# Antibody Fv edits against a Rhodospirillales protein phosphatase

The binder, an antibody Fv, covered a patch of a Rhodospirillales protein phosphatase where a short strand and its neighbouring loops lie between helices. Nothing was measured: all structures and outcomes came from a predictive model.

Target sequence: MALPQDPASLNAAAAWQPDLILTLMTVDEIAAKGVTNAVTDVAKLVTDWRHAPIIDYGVPGPAFEAAWPALSTDLHQLIDDGKRVLIHCHGGIGRSGLISARLLVDRGLSPAAAVAAVRSVRPGAIETAEQEHSLTAYAAQK

Starting design: VH: EVQLVQSGAEVKKPGASVKVSCKASGYTFTNQQMHWVRQAPGQGLEWMGRILPVLGDTNYAQKFQGRVTMTRDTSISTAYMELSRLRSDDTAVYYCARGRLDYWGQGTLVTVSS VL: QSVLTQPPSVSEAPRQRVTISCSGSSSNIGIRRVHWYQQLPGKAPKLLIYYDNGRPAGVSDRFSGSKSGTSASLAISGLQSEDEADYYCAAWDSSEYTLVFGGGTKLTVL

Residues are numbered sequentially along each chain, not by an antibody scheme. The heavy-chain loops lay mainly along the target strand from Trp49 to His51, and the light chain faced target Asp19, Lys44 and Lys83. Each trial was compared with the baseline, the best design up to that point.

Trial 1. Asparagine went in place of heavy-chain Leu55, which touched target Ile30, aspartate in place of light-chain Arg33, salt-bridged to target Asp19, and histidine in place of light-chain Tyr51, hydrogen-bonded to target Asp48 and the Asp19 backbone. Predicted affinity fell sharply. The model could not place the binder reliably, though repulsion between the new aspartate and Asp19 may have contributed.

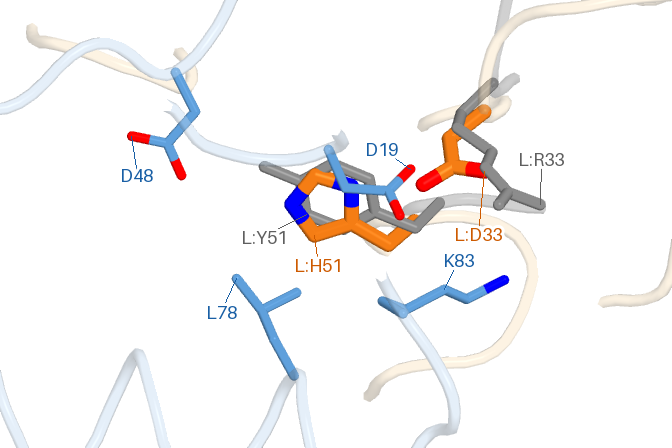
Light-chain His51 and Asp33 near target Asp19, Asp48, Leu78 and Lys83, with old side chains gray, new ones orange and target residues blue. Dashes in these pictures mark polar contacts in a single prediction; the text counts only contacts that most of the models share.

Trial 2. This trial put tyrosine in place of heavy-chain Gln33, which grazed target Val46, Thr47 and Trp49, and lysine in place of light-chain Tyr51, whose ring rested on target Asp19, Leu78 and Lys83. The design ranked lower. Tyr33 met target Ala43 and Trp49, while Lys51 formed a salt bridge with Asp48 but lost Lys83. The charge pair may have been a poor exchange for the ring.

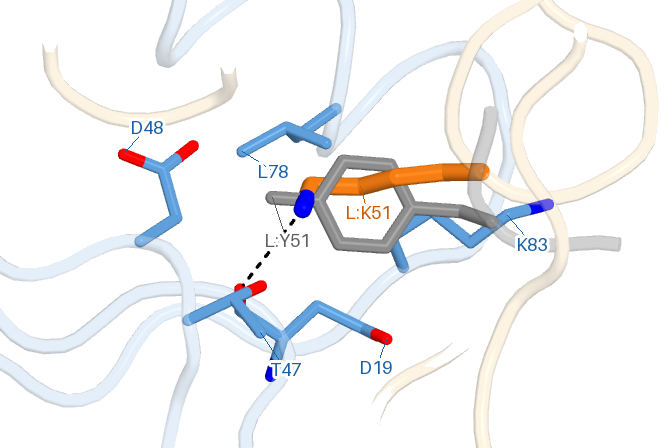
Lysine at light-chain 51 with target Asp19, Asp48, Leu78 and Lys83.

Trial 3. The edits were threonine in place of heavy-chain Asn31, backbone-bonded to target His51, isoleucine in place of heavy-chain Leu52, against target Trp49, and leucine in place of light-chain framework Tyr50, hydrogen-bonded to target Gln77. Predicted affinity was about unchanged. The His51 bond and Trp49 contact survived, while Leu50 had no lasting partner, suggesting that Gln77 mattered little.

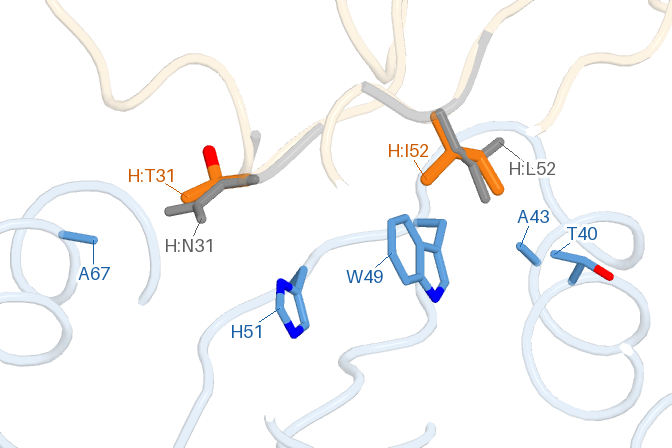
Heavy-chain Thr31 and Ile52 near target Ala43, Trp49 and His51.

Trial 4. Serine was tried in place of heavy-chain Leu55, beside target Ile30, with asparagine in place of light-chain Tyr50, beside target Gln77. The modelled interaction got weaker. Ser55 only brushed the target, and Asn50 lost touch with it. Since the Gln77 contact had seemed dispensable, the missing hydrophobic bulk at 55 was the likelier cause.

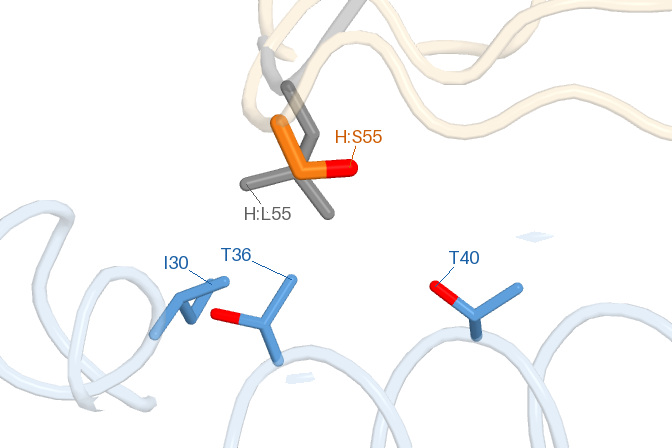
Serine at heavy-chain 55 with target Ile30, Thr36 and Thr40.

Trial 5. The heavy chain received phenylalanine in place of Leu52 and lysine in place of Leu55, which had touched target Trp49 and Ile30, respectively. The pair was predicted to diminish binding greatly. Phe52 shifted to target Ala43 and Lys44, and Lys55 to Thr36 and Asn37. Leaving the original hydrophobic partners probably cost more than the new contacts returned.

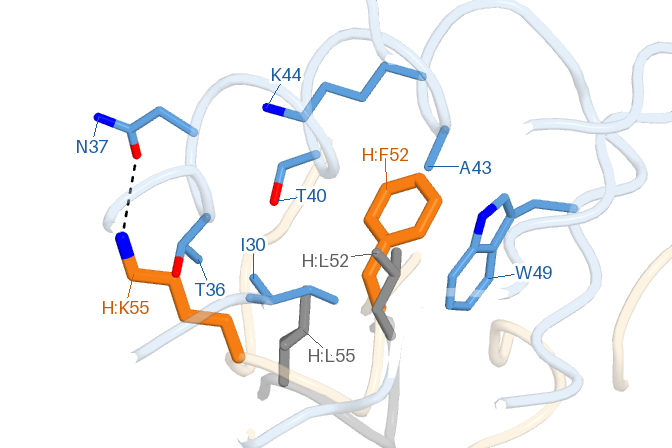
Heavy-chain Phe52 and Lys55 among target Ile30, Thr36, Asn37, Ala43, Lys44 and Trp49.

Trial 6. Glutamate went in place of heavy-chain Gln32, which lay against target Arg50, and aspartate in place of light-chain Tyr51, the partner of target Asp19 and Asp48. This design ranked far lower. Glu32 gained a salt bridge to Arg50, but Asp51 lost the tyrosine's hydrogen bonds and sat close to Asp19, where like charges probably repelled.

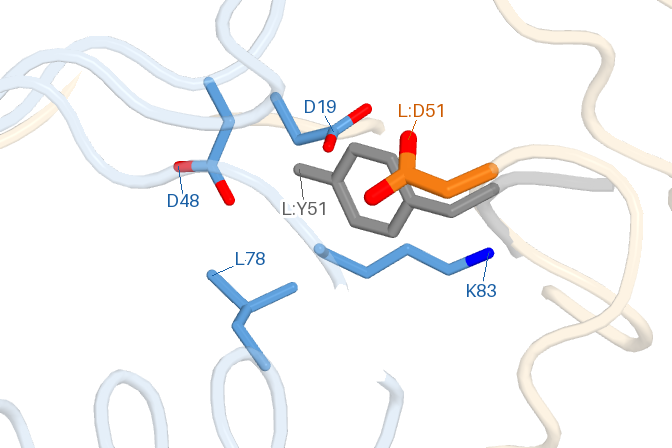
Aspartate at light-chain 51 with target Asp19, Asp48, Leu78 and Lys83.

Trial 7. The heavy chain took isoleucine in place of Gln32, next to target Arg50, and phenylalanine in place of Leu52, next to target Trp49. The result was expected to be a weaker binder. Both contacts persisted, and Phe52 also reached target Ala43 and Lys44. Light-chain Trp92 lost its hold on target Lys44 and Thr47, so the larger ring may have displaced the binder.

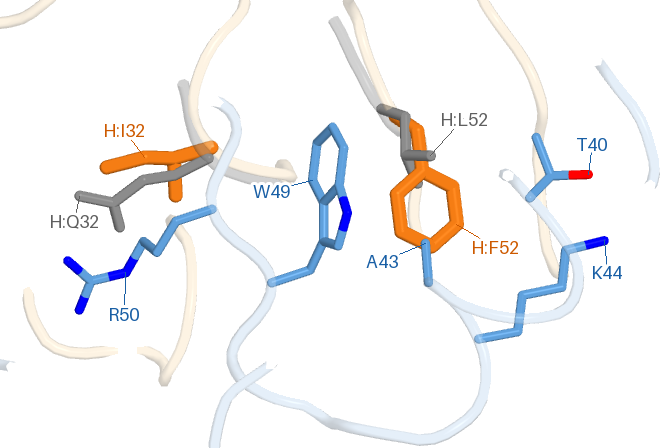
Heavy-chain Ile32 and Phe52 with target Ala43, Lys44, Trp49 and Arg50.

Trial 8. Alanine in place of heavy-chain Gly99 was combined with threonine in place of light-chain Ile31 and histidine in place of light-chain Arg33. The first two old residues grazed target Thr47 and Gln17, respectively, and the arginine paired with Asp19. Predicted affinity fell. Ala99 remained peripheral, Thr31 made a backbone hydrogen bond with Gln17, and His33 hydrogen-bonded to Asp19. Losing the salt bridge was a plausible cause.

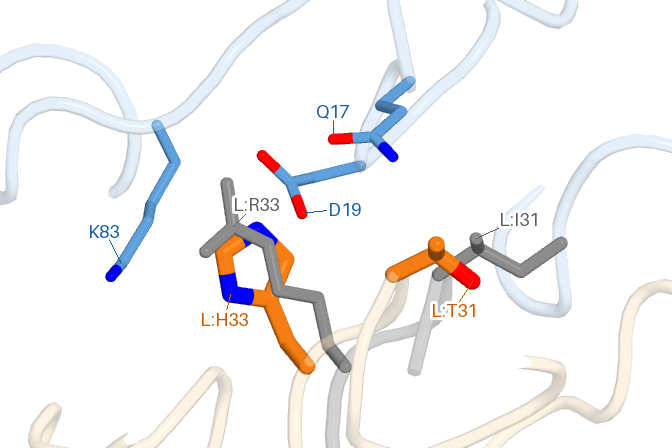
Light-chain Thr31 and His33 with target Gln17, Asp19 and Lys83.

Trial 9. The only edit was proline in place of heavy-chain Leu101, a CDR-H3 residue with no persistent target contact. It was predicted to boost binding and entered the baseline. Pro101 also stayed clear of the target, but heavy-chain Gln33 settled against target Thr47, light-chain Ile31 met Gln17, and light-chain Arg32 bonded to the Pro18 backbone. Proline restricts backbone motion and may have steadied the loop.

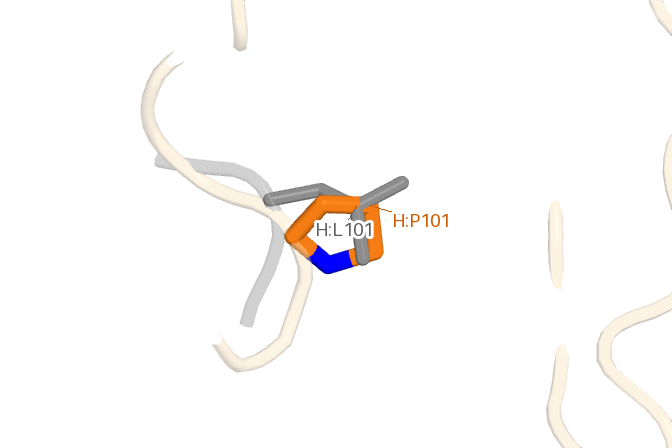
Proline at heavy-chain 101, with no target residue close enough to draw.

Trial 10. Serine went in place of heavy-chain Gln32, lysine in place of light-chain Tyr51, and aspartate in place of light-chain Tyr97. The old residues touched target Arg50, the Asp19–Asp48 pair and Lys44, respectively. The modelled interaction got much weaker. No dependable pose emerged, so contacts could not explain the loss.

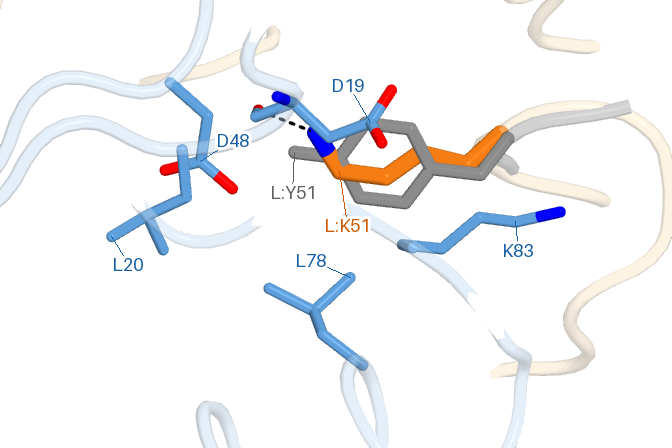
Lysine at light-chain 51 with target Asp19, Asp48, Leu78 and Lys83.

Trial 11. Tyrosine in place of heavy-chain Leu52, which touched target Ala43 and Trp49, accompanied leucine in place of light-chain Arg32 and tyrosine in place of light-chain Arg33. Arg32 had bonded to the target backbone at Pro18 and Leu45, and Arg33 to the Asp19 side chain. The design ranked far lower, and its placement was uncertain. Removing the arginines' polar anchoring may have been responsible, as may the added bulk at 52.

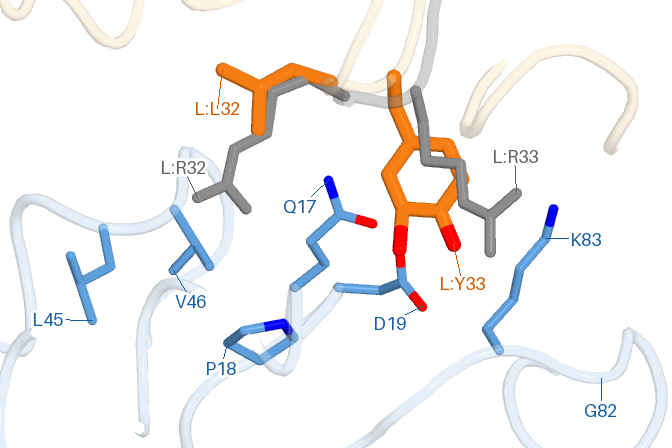
Light-chain Leu32 and Tyr33 near target Pro18, Asp19, Leu45 and Lys83.

Trial 12. The heavy chain received threonine in place of Asn31, backbone-bonded to target His51, and alanine in place of Val54, against target Trp49. Predicted affinity rose, and both edits were carried forward. Thr31 kept the bond, Ala54 met His51, and heavy-chain Leu55 moved from target Ile30 to Val27. The smaller alanine may have let its loop reseat, although neither edit was tested alone.

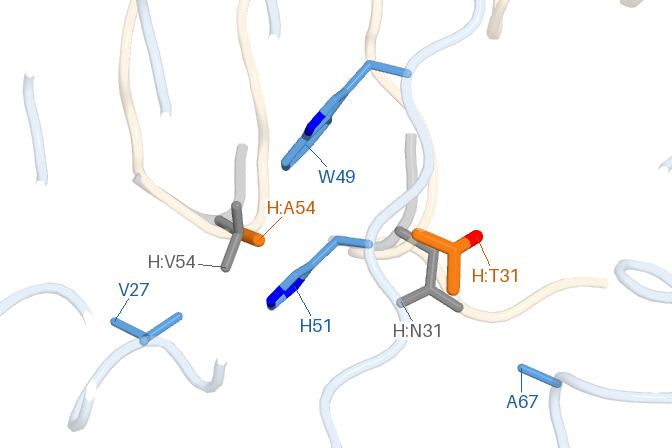
Heavy-chain Thr31 and Ala54 with target Val27, Trp49 and His51.

Trial 13. Tyrosine was tried in place of heavy-chain Arg100, which bonded to target Thr47 and formed a salt bridge with Asp48, but lay near the positive Arg50. The ranking held about level, and the baseline stayed. Tyr100 rested against Thr47 and Asp48. Relief from repulsion may have offset the lost salt bridge.

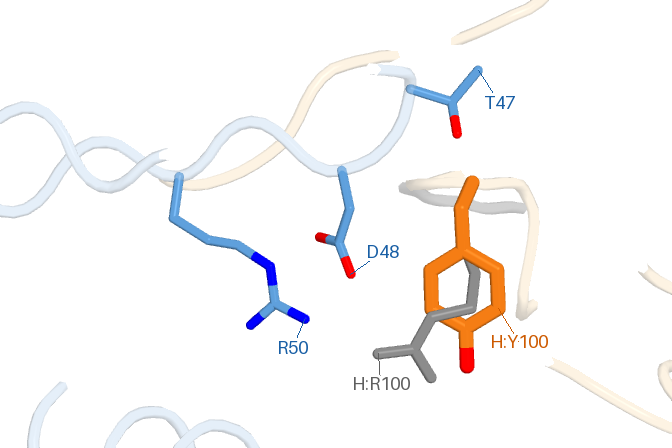
Tyrosine at heavy-chain 100 with target Thr47, Asp48 and Arg50.

Trial 14. The heavy chain took tyrosine in place of Gln32, proline in place of Gln33, and tyrosine in place of Arg100. The old residues engaged target Arg50, Thr47 and Asp48, respectively. This design was expected to be a stronger binder and became the baseline. Tyr32 lay against Arg50, Pro33 against Trp49 and Tyr100 against Asp48. Tyr100 alone had been neutral, so the gain probably needed one or both CDR-H1 edits. Tyrosine stacks well with arginine, as proline does with tryptophan.

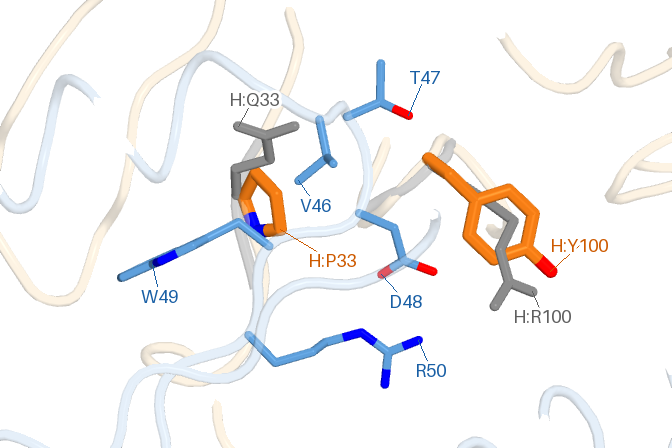
Heavy-chain Pro33 and Tyr100 with target Thr47, Asp48, Trp49 and Arg50.

Trial 15. Tyrosine went in place of heavy-chain Thr31, which contacted target Arg50 and His51, tryptophan in place of heavy-chain Pro33, on target Trp49, and aspartate in place of light-chain Arg33, paired with target Asp19. The modelled interaction got weaker. Tyr31 reached target Pro53, and Trp33 left Trp49 for Ala43, Lys44, Val46 and Thr47. Asp33 paired with target Lys83 but sat near Asp19, a repulsion that may have outweighed the new contacts.

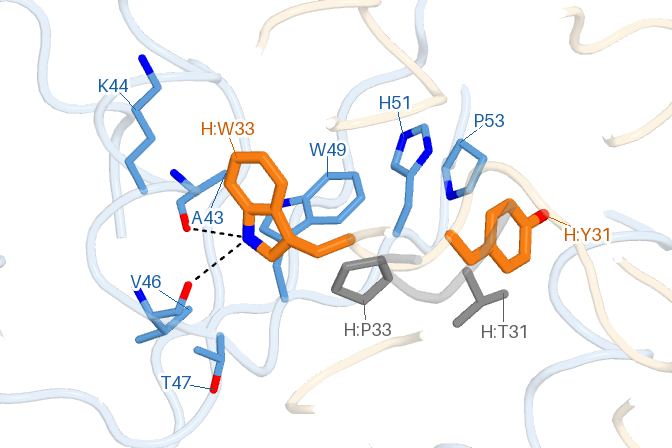
Heavy-chain Tyr31 and Trp33 with target Ala43, Lys44, Trp49, His51 and Pro53.

The design from trial 14 was the best overall, ranking far higher than the start with a confidently predicted interface. It carried heavy-chain Thr31, Tyr32, Pro33, Ala54, Tyr100 and Pro101, and an unchanged light chain.

Final design: VH: EVQLVQSGAEVKKPGASVKVSCKASGYTFTTYPMHWVRQAPGQGLEWMGRILPALGDTNYAQKFQGRVTMTRDTSISTAYMELSRLRSDDTAVYYCARGYPDYWGQGTLVTVSS VL: QSVLTQPPSVSEAPRQRVTISCSGSSSNIGIRRVHWYQQLPGKAPKLLIYYDNGRPAGVSDRFSGSKSGTSASLAISGLQSEDEADYYCAAWDSSEYTLVFGGGTKLTVL

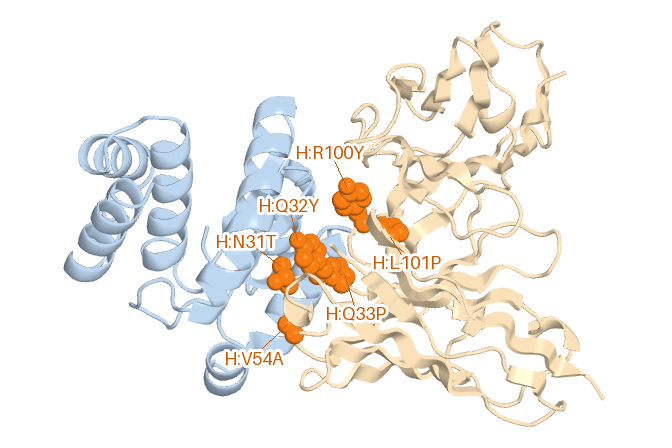
The whole final complex, with the target pale blue, the binder pale orange and side chains that differ from the start as orange spheres.

Against this target, the predictions favored a close fit along the Trp49–His51 strand. On the heavy chain, that meant a backbone bond from position 31 to target His51, tyrosine at 32 against Arg50, and proline at 33 with aliphatic residues at 52 and 55 around Trp49. They also favored a small residue at 54 and proline at 101, while 100 accepted arginine or tyrosine. On the light chain, they favored Arg32, Arg33 and Tyr51 around the target's Asp19 and Asp48, with Trp92 and Tyr97 by Lys44. Most edits came in groups, so individual blame remained uncertain, but the predictions argued against acidic residues near target Asp19, replacing light-chain Tyr51 or Arg33, large rings at heavy-chain 33 or 52, and polar residues at heavy-chain 55.